# A nanobody against a PAAR domain-containing protein

The starting design was a nanobody (VHH) that sat against a PAAR domain-containing protein from Morganella psychrotolerans, using all three CDR loops and part of its framework.

Target sequence: MNQQKFIIKNDSTNTNGTVLSGHLIAKQKEEIAYLGDAVYCPRCDSTGVITEASPMMKIQGVPVALEGYQVDCDCSGGCILVAKN

Starting nanobody: DVQLVESGGGLVQPGGSLRLSCAYSGSTSNIQVMDWYRQAPGKERELVAGIYFGGSGYADSTNYADSVKGRFTISRDSAKNTVYLQMNSLKPEDTAVYYCNAVTLYGRIRSKYWGQGTQVTVSS

Every structure and every change in binding described here came from computation, not measurement. Numbering runs sequentially along each chain rather than by an antibody scheme, and residues belong to the binder unless identified as the target's.

In CDR1, Gln32 lay against target Gly36 and Val49, while Val33 and Asp35 met target Thr47. In CDR2, Tyr52 covered target Leu20, Ser21 and Ala38, and Tyr58 rested on target His23. CDR3 placed Leu105 on target Leu35, and its Arg110 and Lys112 reached the acidic patch formed by target Asp72 and Asp74.

## CDR3 and the target strand

The first step, Arg108 to Ile, was evaluated for binding, and the prediction was neutral. Arginine had hydrogen-bonded to the backbone of target Thr51, whereas isoleucine leaned against that residue, suggesting that the bond was dispensable. The starting design was retained.

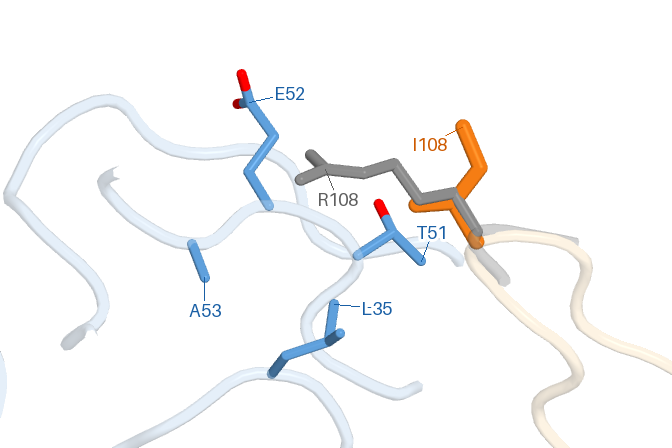
Arg108 to Ile near target Thr51 and Glu52, with the old side chain gray, the new one orange and target residues blue. Dashes in these pictures mark polar contacts in a single prediction; some don't hold up in repeat predictions, and the text doesn't count them.

Val103 to Leu sharply lowered predicted binding. Valine had only grazed target Thr47 and Val49, yet the leucine variant could not be placed reliably and was dropped. Leucine is longer and branches farther from the backbone, which may have fitted this space poorly.

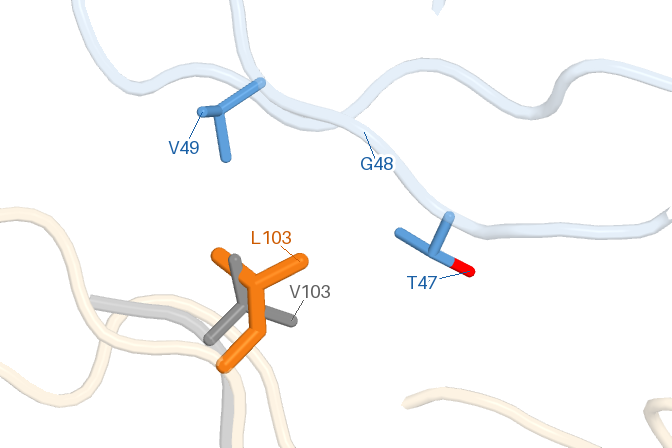
Val103 to Leu beside target Thr47, Gly48 and Val49.

With Arg108 to Lys, the modelled complex strengthened. Lysine gave up the backbone hydrogen bond and only brushed target Thr51 and Glu52. A positive charge suits a nearby glutamate, but arginine had one too, so the contacts did not explain the gain. This became the best design so far.

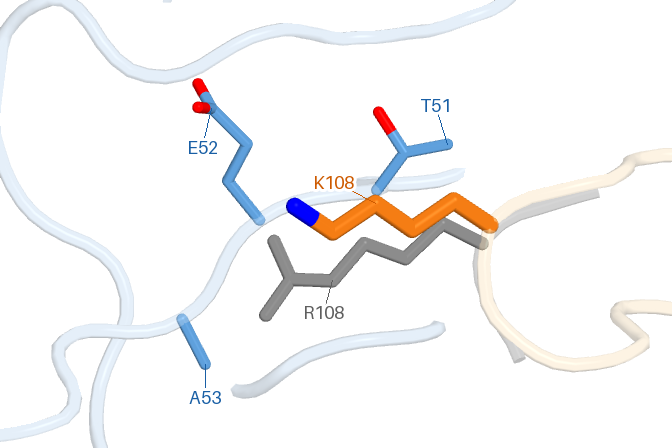
Arg108 to Lys beside target Thr51, Glu52 and Ala53.

## CDR2 and its neighboring loops

Predicted affinity for the Tyr52 to Leu variant went down steeply. The ring had lain across target Leu20, Ala38 and Thr47, and without it no dependable pose emerged. Leucine probably could not replace that broad, flat side chain, and tyrosine stayed.

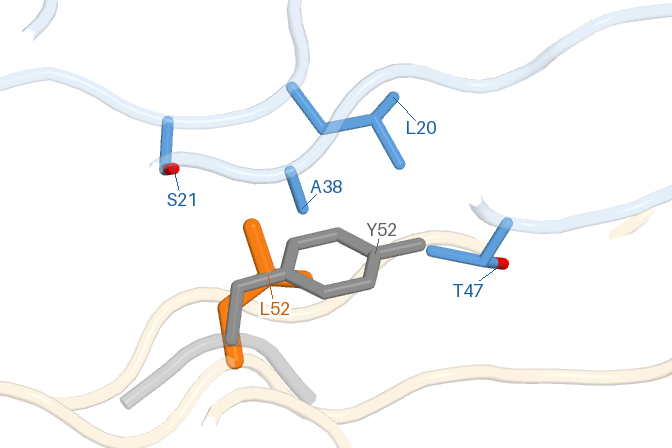
Tyr52 to Leu among target Leu20, Ser21, Ala38 and Thr47.

Tyr58 to Phe was assessed next, and the computed verdict was favorable. Both rings rested on target His23 and Leu24. Shedding the hydroxyl may have suited this partly nonpolar surface, although the contacts showed no difference. Phe58 joined Lys108 in the best design so far.

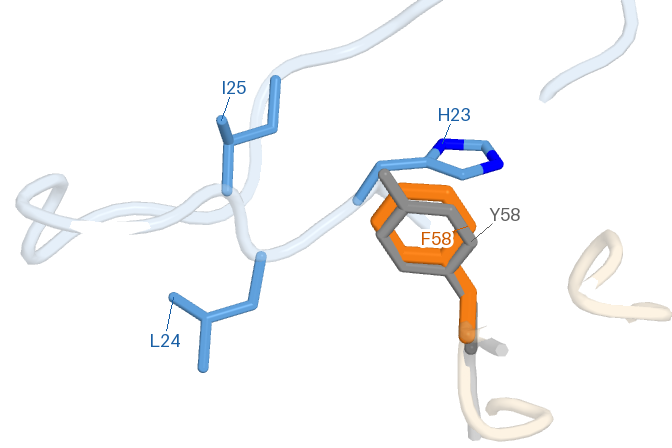
Tyr58 to Phe beside target His23, Leu24 and Ile25.

Together, Asp35 to Leu, Gly55 to Ala, Gly107 to Ser and Arg110 to Lys greatly reduced expected binding. Asp35 had hydrogen-bonded to target Thr47, and the glycines had skimmed target His23 and Leu35. Arg110 had formed salt bridges to target Asp72 and Asp74 and bonded to the backbone of target Asp72 and Cys73, a network that lysine's single amine would struggle to reproduce. The discarded variant had no reliable pose, and no single substitution could be blamed.

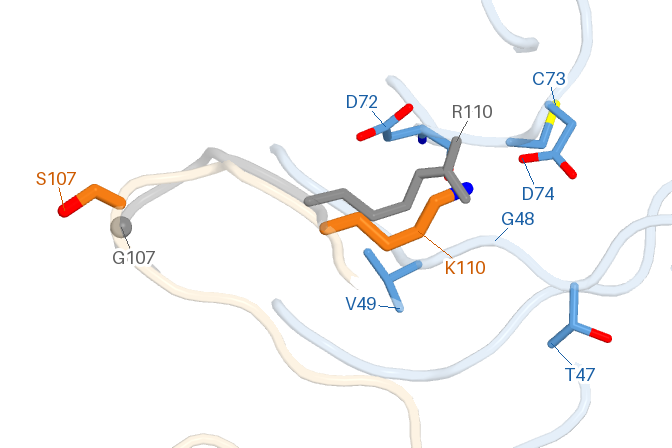
Arg110 to Lys and Gly107 to Ser, with target Val49, Asp72, Cys73 and Asp74.

Owing to Phe53 to Met, the predicted complex weakened. Neither side chain kept steady contact with the target, so the interface offered no explanation. Phenylalanine, which may have supported the shape of CDR2, was retained.

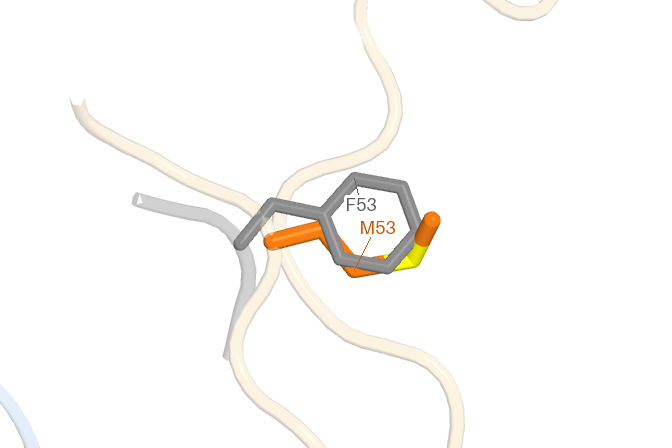
Phe53 to Met, with no target residue close enough to draw.

Computed affinity for the variant combining Gln32 to Lys, Gly55 to Glu, Phe58 to Tyr and Lys108 to Arg fell a long way. Hydrogen bonds appeared from Glu55 to target His23, and from Arg108 and Arg110 to the backbone of target Thr51 and Thr47, respectively. However, Lys32 sat more loosely on target Gly36 and Val49 than glutamine had, and Tyr58 lost target His23. The extra bonds did not rescue a set that also undid both earlier gains, and it was left behind.

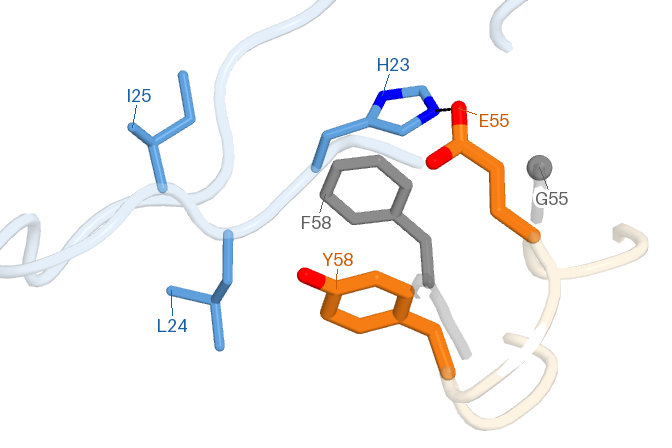
Phe58 to Tyr and Gly55 to Glu near target His23, Leu24 and Ile25.

Val33 to Tyr, Asp35 to Trp, Phe58 to Trp and Leu105 to Met were evaluated together, and the prediction was unfavorable. The nanobody sat differently. Tyr33 left target Thr47 to meet target Val49 and bond to target Asp72, while Trp35 traded a hydrogen bond for packing across target Ala38 and Thr47 through Val49. Trp58 moved to target Leu35 and Pro63, and Met105 abandoned target Leu35 and Val49 for a faint contact with target Asp72. The added bulk may have forced this rearrangement, and the set was not kept.

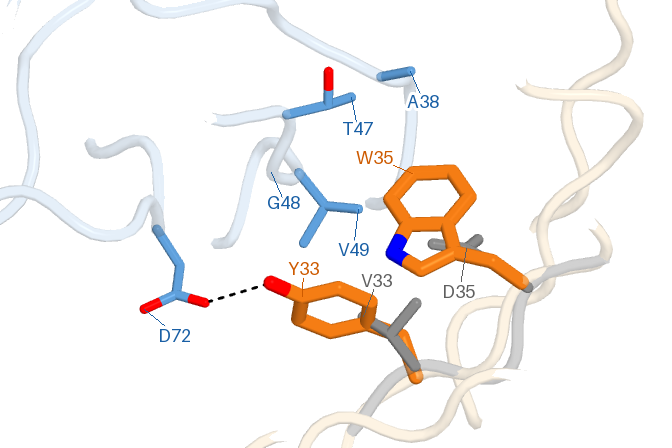
Asp35 to Trp and Val33 to Tyr near target Ala38, Thr47, Val49 and Asp72, with the old binder laid onto the new pose.

Asp35 to Gly, Gly55 to Met, Val103 to Ser and Gly107 to Asn lowered modelled binding severely. No trustworthy pose remained, and the set was dropped. Shrinking two side chains facing target Thr47 while enlarging two loop glycines could have spoiled the fit in several ways.

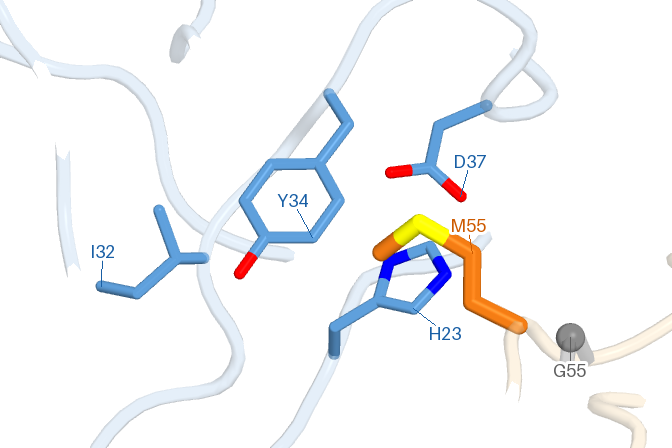
Gly55 to Met near target His23, Tyr34 and Asp37, with the variant laid onto the earlier pose.

With Gly55 to Pro alone, the computed complex became much weaker. Glycine had lightly touched target His23, and the proline variant could not be positioned with confidence. Proline restricts the backbone, which this version of the nanobody perhaps could not accommodate. Glycine stayed.

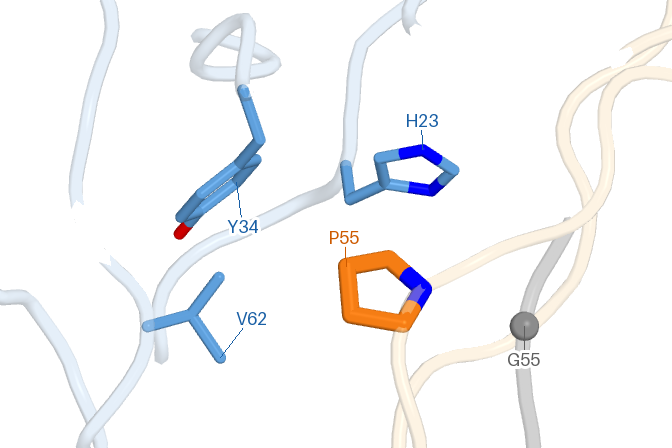
Gly55 to Pro beside target His23, Tyr34 and Val62.

Predicted affinity for the variant carrying Asp35 to Gln, Gly55 to Pro, Val103 to Ile and Lys108 to Ile went up. Gln35 preserved the hydrogen bond to target Thr47, and both it and Ile103 now pressed against that residue. Pro55 nestled against target His23, Tyr34 and Val62, a plausible home for a nonpolar ring, and Phe58 gained target Tyr34, Gln60 and Val62. Ile108 only skimmed target Thr51 and Asp72. Meanwhile Gln32, Val33 and Leu47 lost their packing against target Val49, Thr47 and Tyr40, respectively.

All four substitutions entered the best design so far. Since proline alone had fared badly, its effect evidently depended on its companions, though which of them mattered was unresolved.

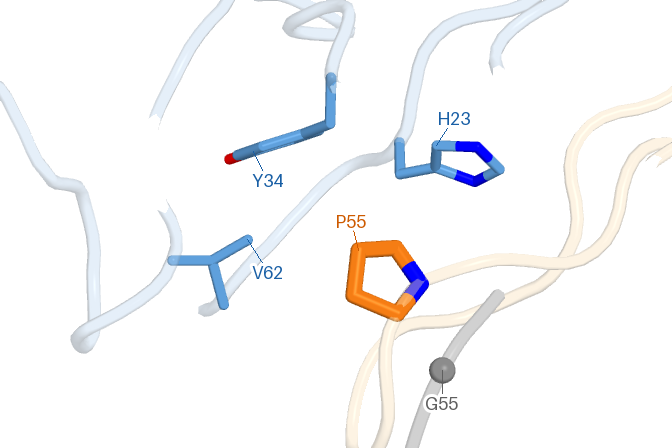
Gly55 to Pro near target His23, Tyr34 and Val62, with the old binder laid onto the new pose.

Tyr52 to Phe was assessed, and the predicted effect was strongly unfavorable. Both rings covered target Leu20, Ser21 and Ala38, so the contacts did not account for the loss. The hydroxyl apparently mattered here, unlike at position 58, and Tyr52 was kept.

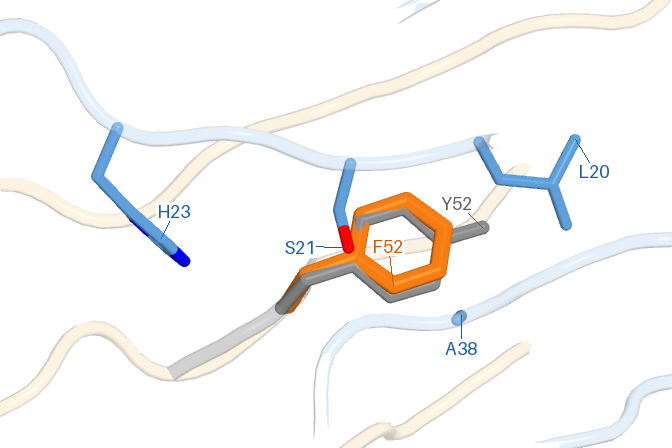
Tyr52 to Phe among target Leu20, Ser21, His23 and Ala38.

Ser56 to Ala raised expected binding. Neither residue held a steady contact with the target, but nearby Ala59 gained a backbone-to-backbone hydrogen bond with target Leu24. Alanine may have helped indirectly by settling the loop, and it was carried forward.

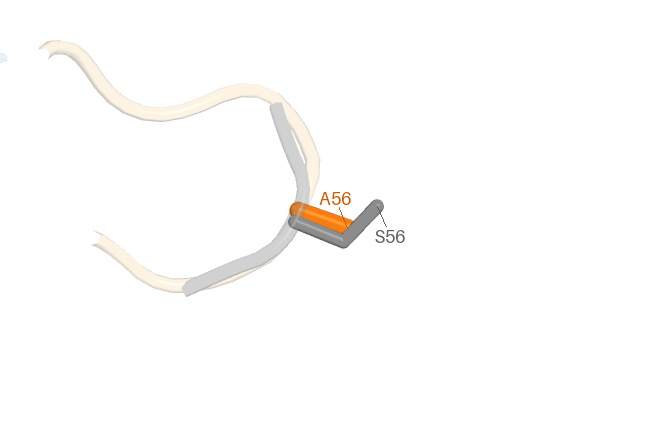
Ser56 to Ala, with no target residue near enough to show.

Owing to Gly54 to Gln, Pro55 to Glu, Phe58 to Leu and Ile108 to Val, the modelled complex weakened greatly. Gly54 and Ile108 had made only glancing contacts, but Pro55 and Phe58 had shared the patch of target His23, Tyr34 and Val62. Replacing their rings with a charge and a nonaromatic side chain plausibly disrupted it, although no reliable pose was available to check. The set was rejected.

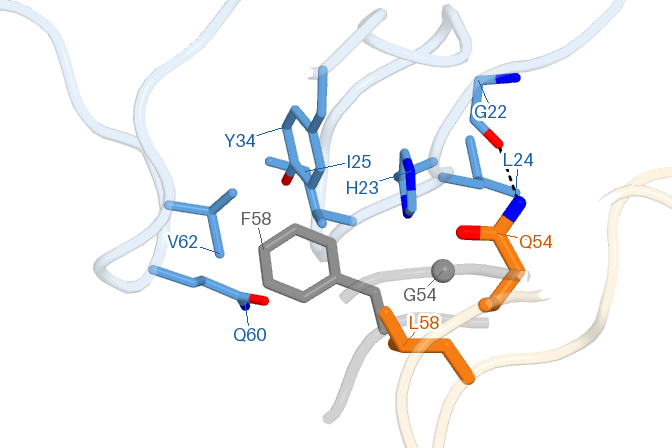
Phe58 to Leu and Gly54 to Gln near target His23, Ile25, Tyr34, Gln60 and Val62.

## CDR3 around target Val49 and the acidic patch

Computed affinity for the Leu105 to Val variant dropped sharply. Leucine had spanned target Leu35 and Val49, whereas the shorter valine reached only the latter. Gln32 also lost its hold on target Gly36, and leucine was retained.

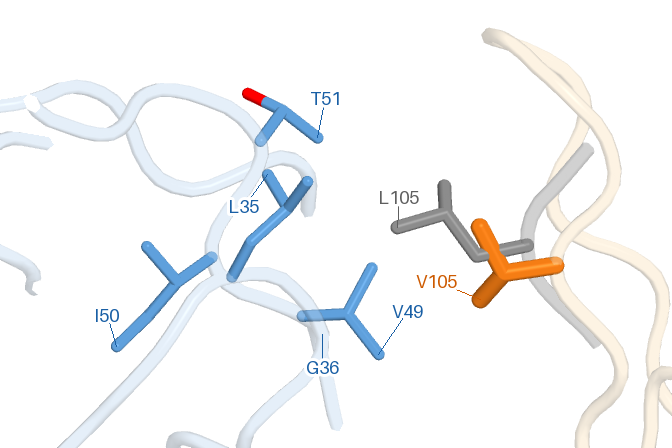
Leu105 to Val beside target Leu35, Gly36 and Val49.

Leu105 to Ile was evaluated, and the prediction was strongly unfavorable. Isoleucine met target Gly36 and Val49 but missed target Leu35, and Gln32 again lost target Gly36. Because isoleucine matches leucine in size, the two steps together pointed to shape and reach as the likely requirement. Leu105 stayed.

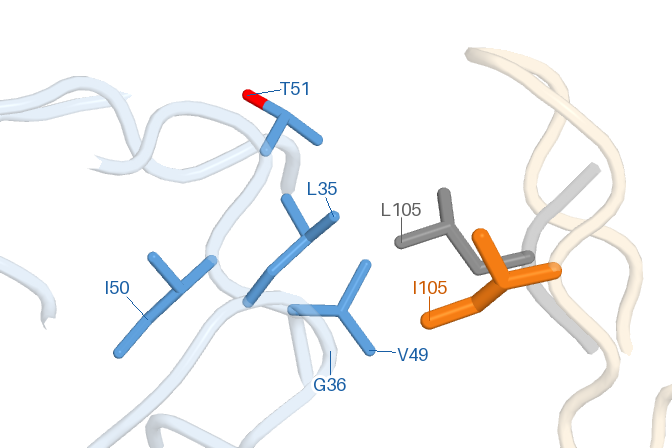
Leu105 to Ile beside target Leu35, Gly36 and Val49.

Tyr52 to Leu, Phe58 to Tyr, Ile103 to Val and Arg110 to Leu lowered predicted binding drastically. The set altered both target-facing CDR2 aromatics, shortened a side chain resting on target Thr47, and removed the charge paired with target Asp72 and Asp74. Any of these could have contributed, and the variant, which had no dependable pose, was discarded.

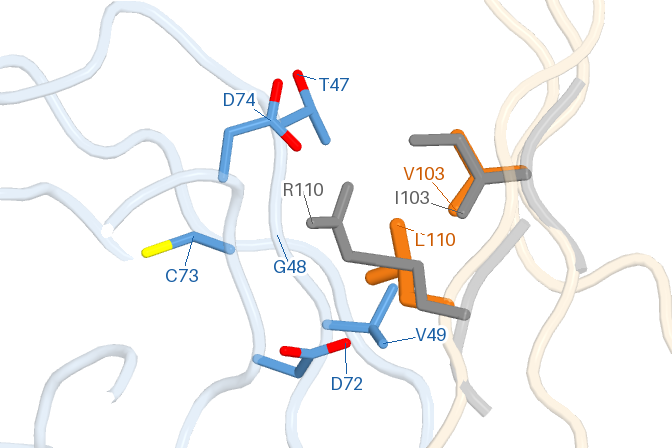
Arg110 to Leu and Ile103 to Val near target Thr47, Val49, Asp72 and Asp74, with the variant laid onto the earlier pose.

## The interface as a whole

The best design overall carried Asp35 to Gln, Gly55 to Pro, Ser56 to Ala, Tyr58 to Phe, Val103 to Ile and Arg108 to Ile. It was predicted to bind far better than the start, with a confidently modelled interface.

Final nanobody: DVQLVESGGGLVQPGGSLRLSCAYSGSTSNIQVMQWYRQAPGKERELVAGIYFGPAGFADSTNYADSVKGRFTISRDSAKNTVYLQMNSLKPEDTAVYYCNAITLYGIIRSKYWGQGTQVTVSS

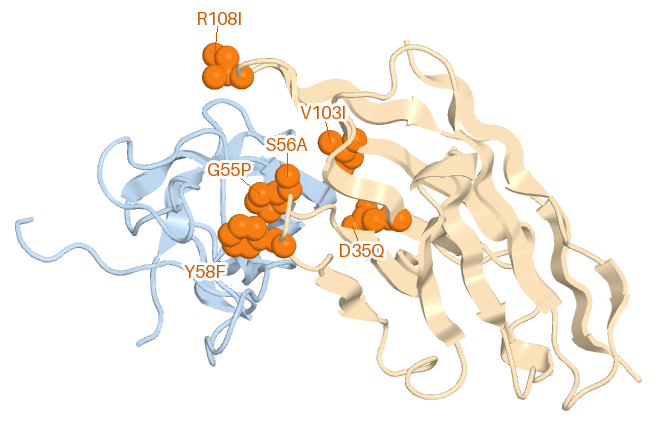
The whole final complex, with the target pale blue, the binder pale orange and side chains that differ from the start as orange spheres.

In CDR2, the predictions favored tyrosine at 52 over target Leu20, Ser21 and Ala38, and the nonpolar rings of Pro55 and Phe58 on target His23, Tyr34 and Val62. Proline was favored only in the company of Gln35, Ile103 and Ile108, the first two supplying a hydrogen bond and packing at target Thr47. Phe53 and Ala56 were preferred despite lacking steady target contacts.

In CDR3, the favored design used leucine at 105 to bridge target Leu35 and Val49, and positive Arg110 and Lys112 to meet the acidic patch, although Arg110 was never substituted alone and Lys112 was never varied. Position 108 was more tolerant. The predictions argued against leucine or phenylalanine at 52, leucine at 103, and valine or isoleucine at 105, all substitutions that might have looked mild on paper.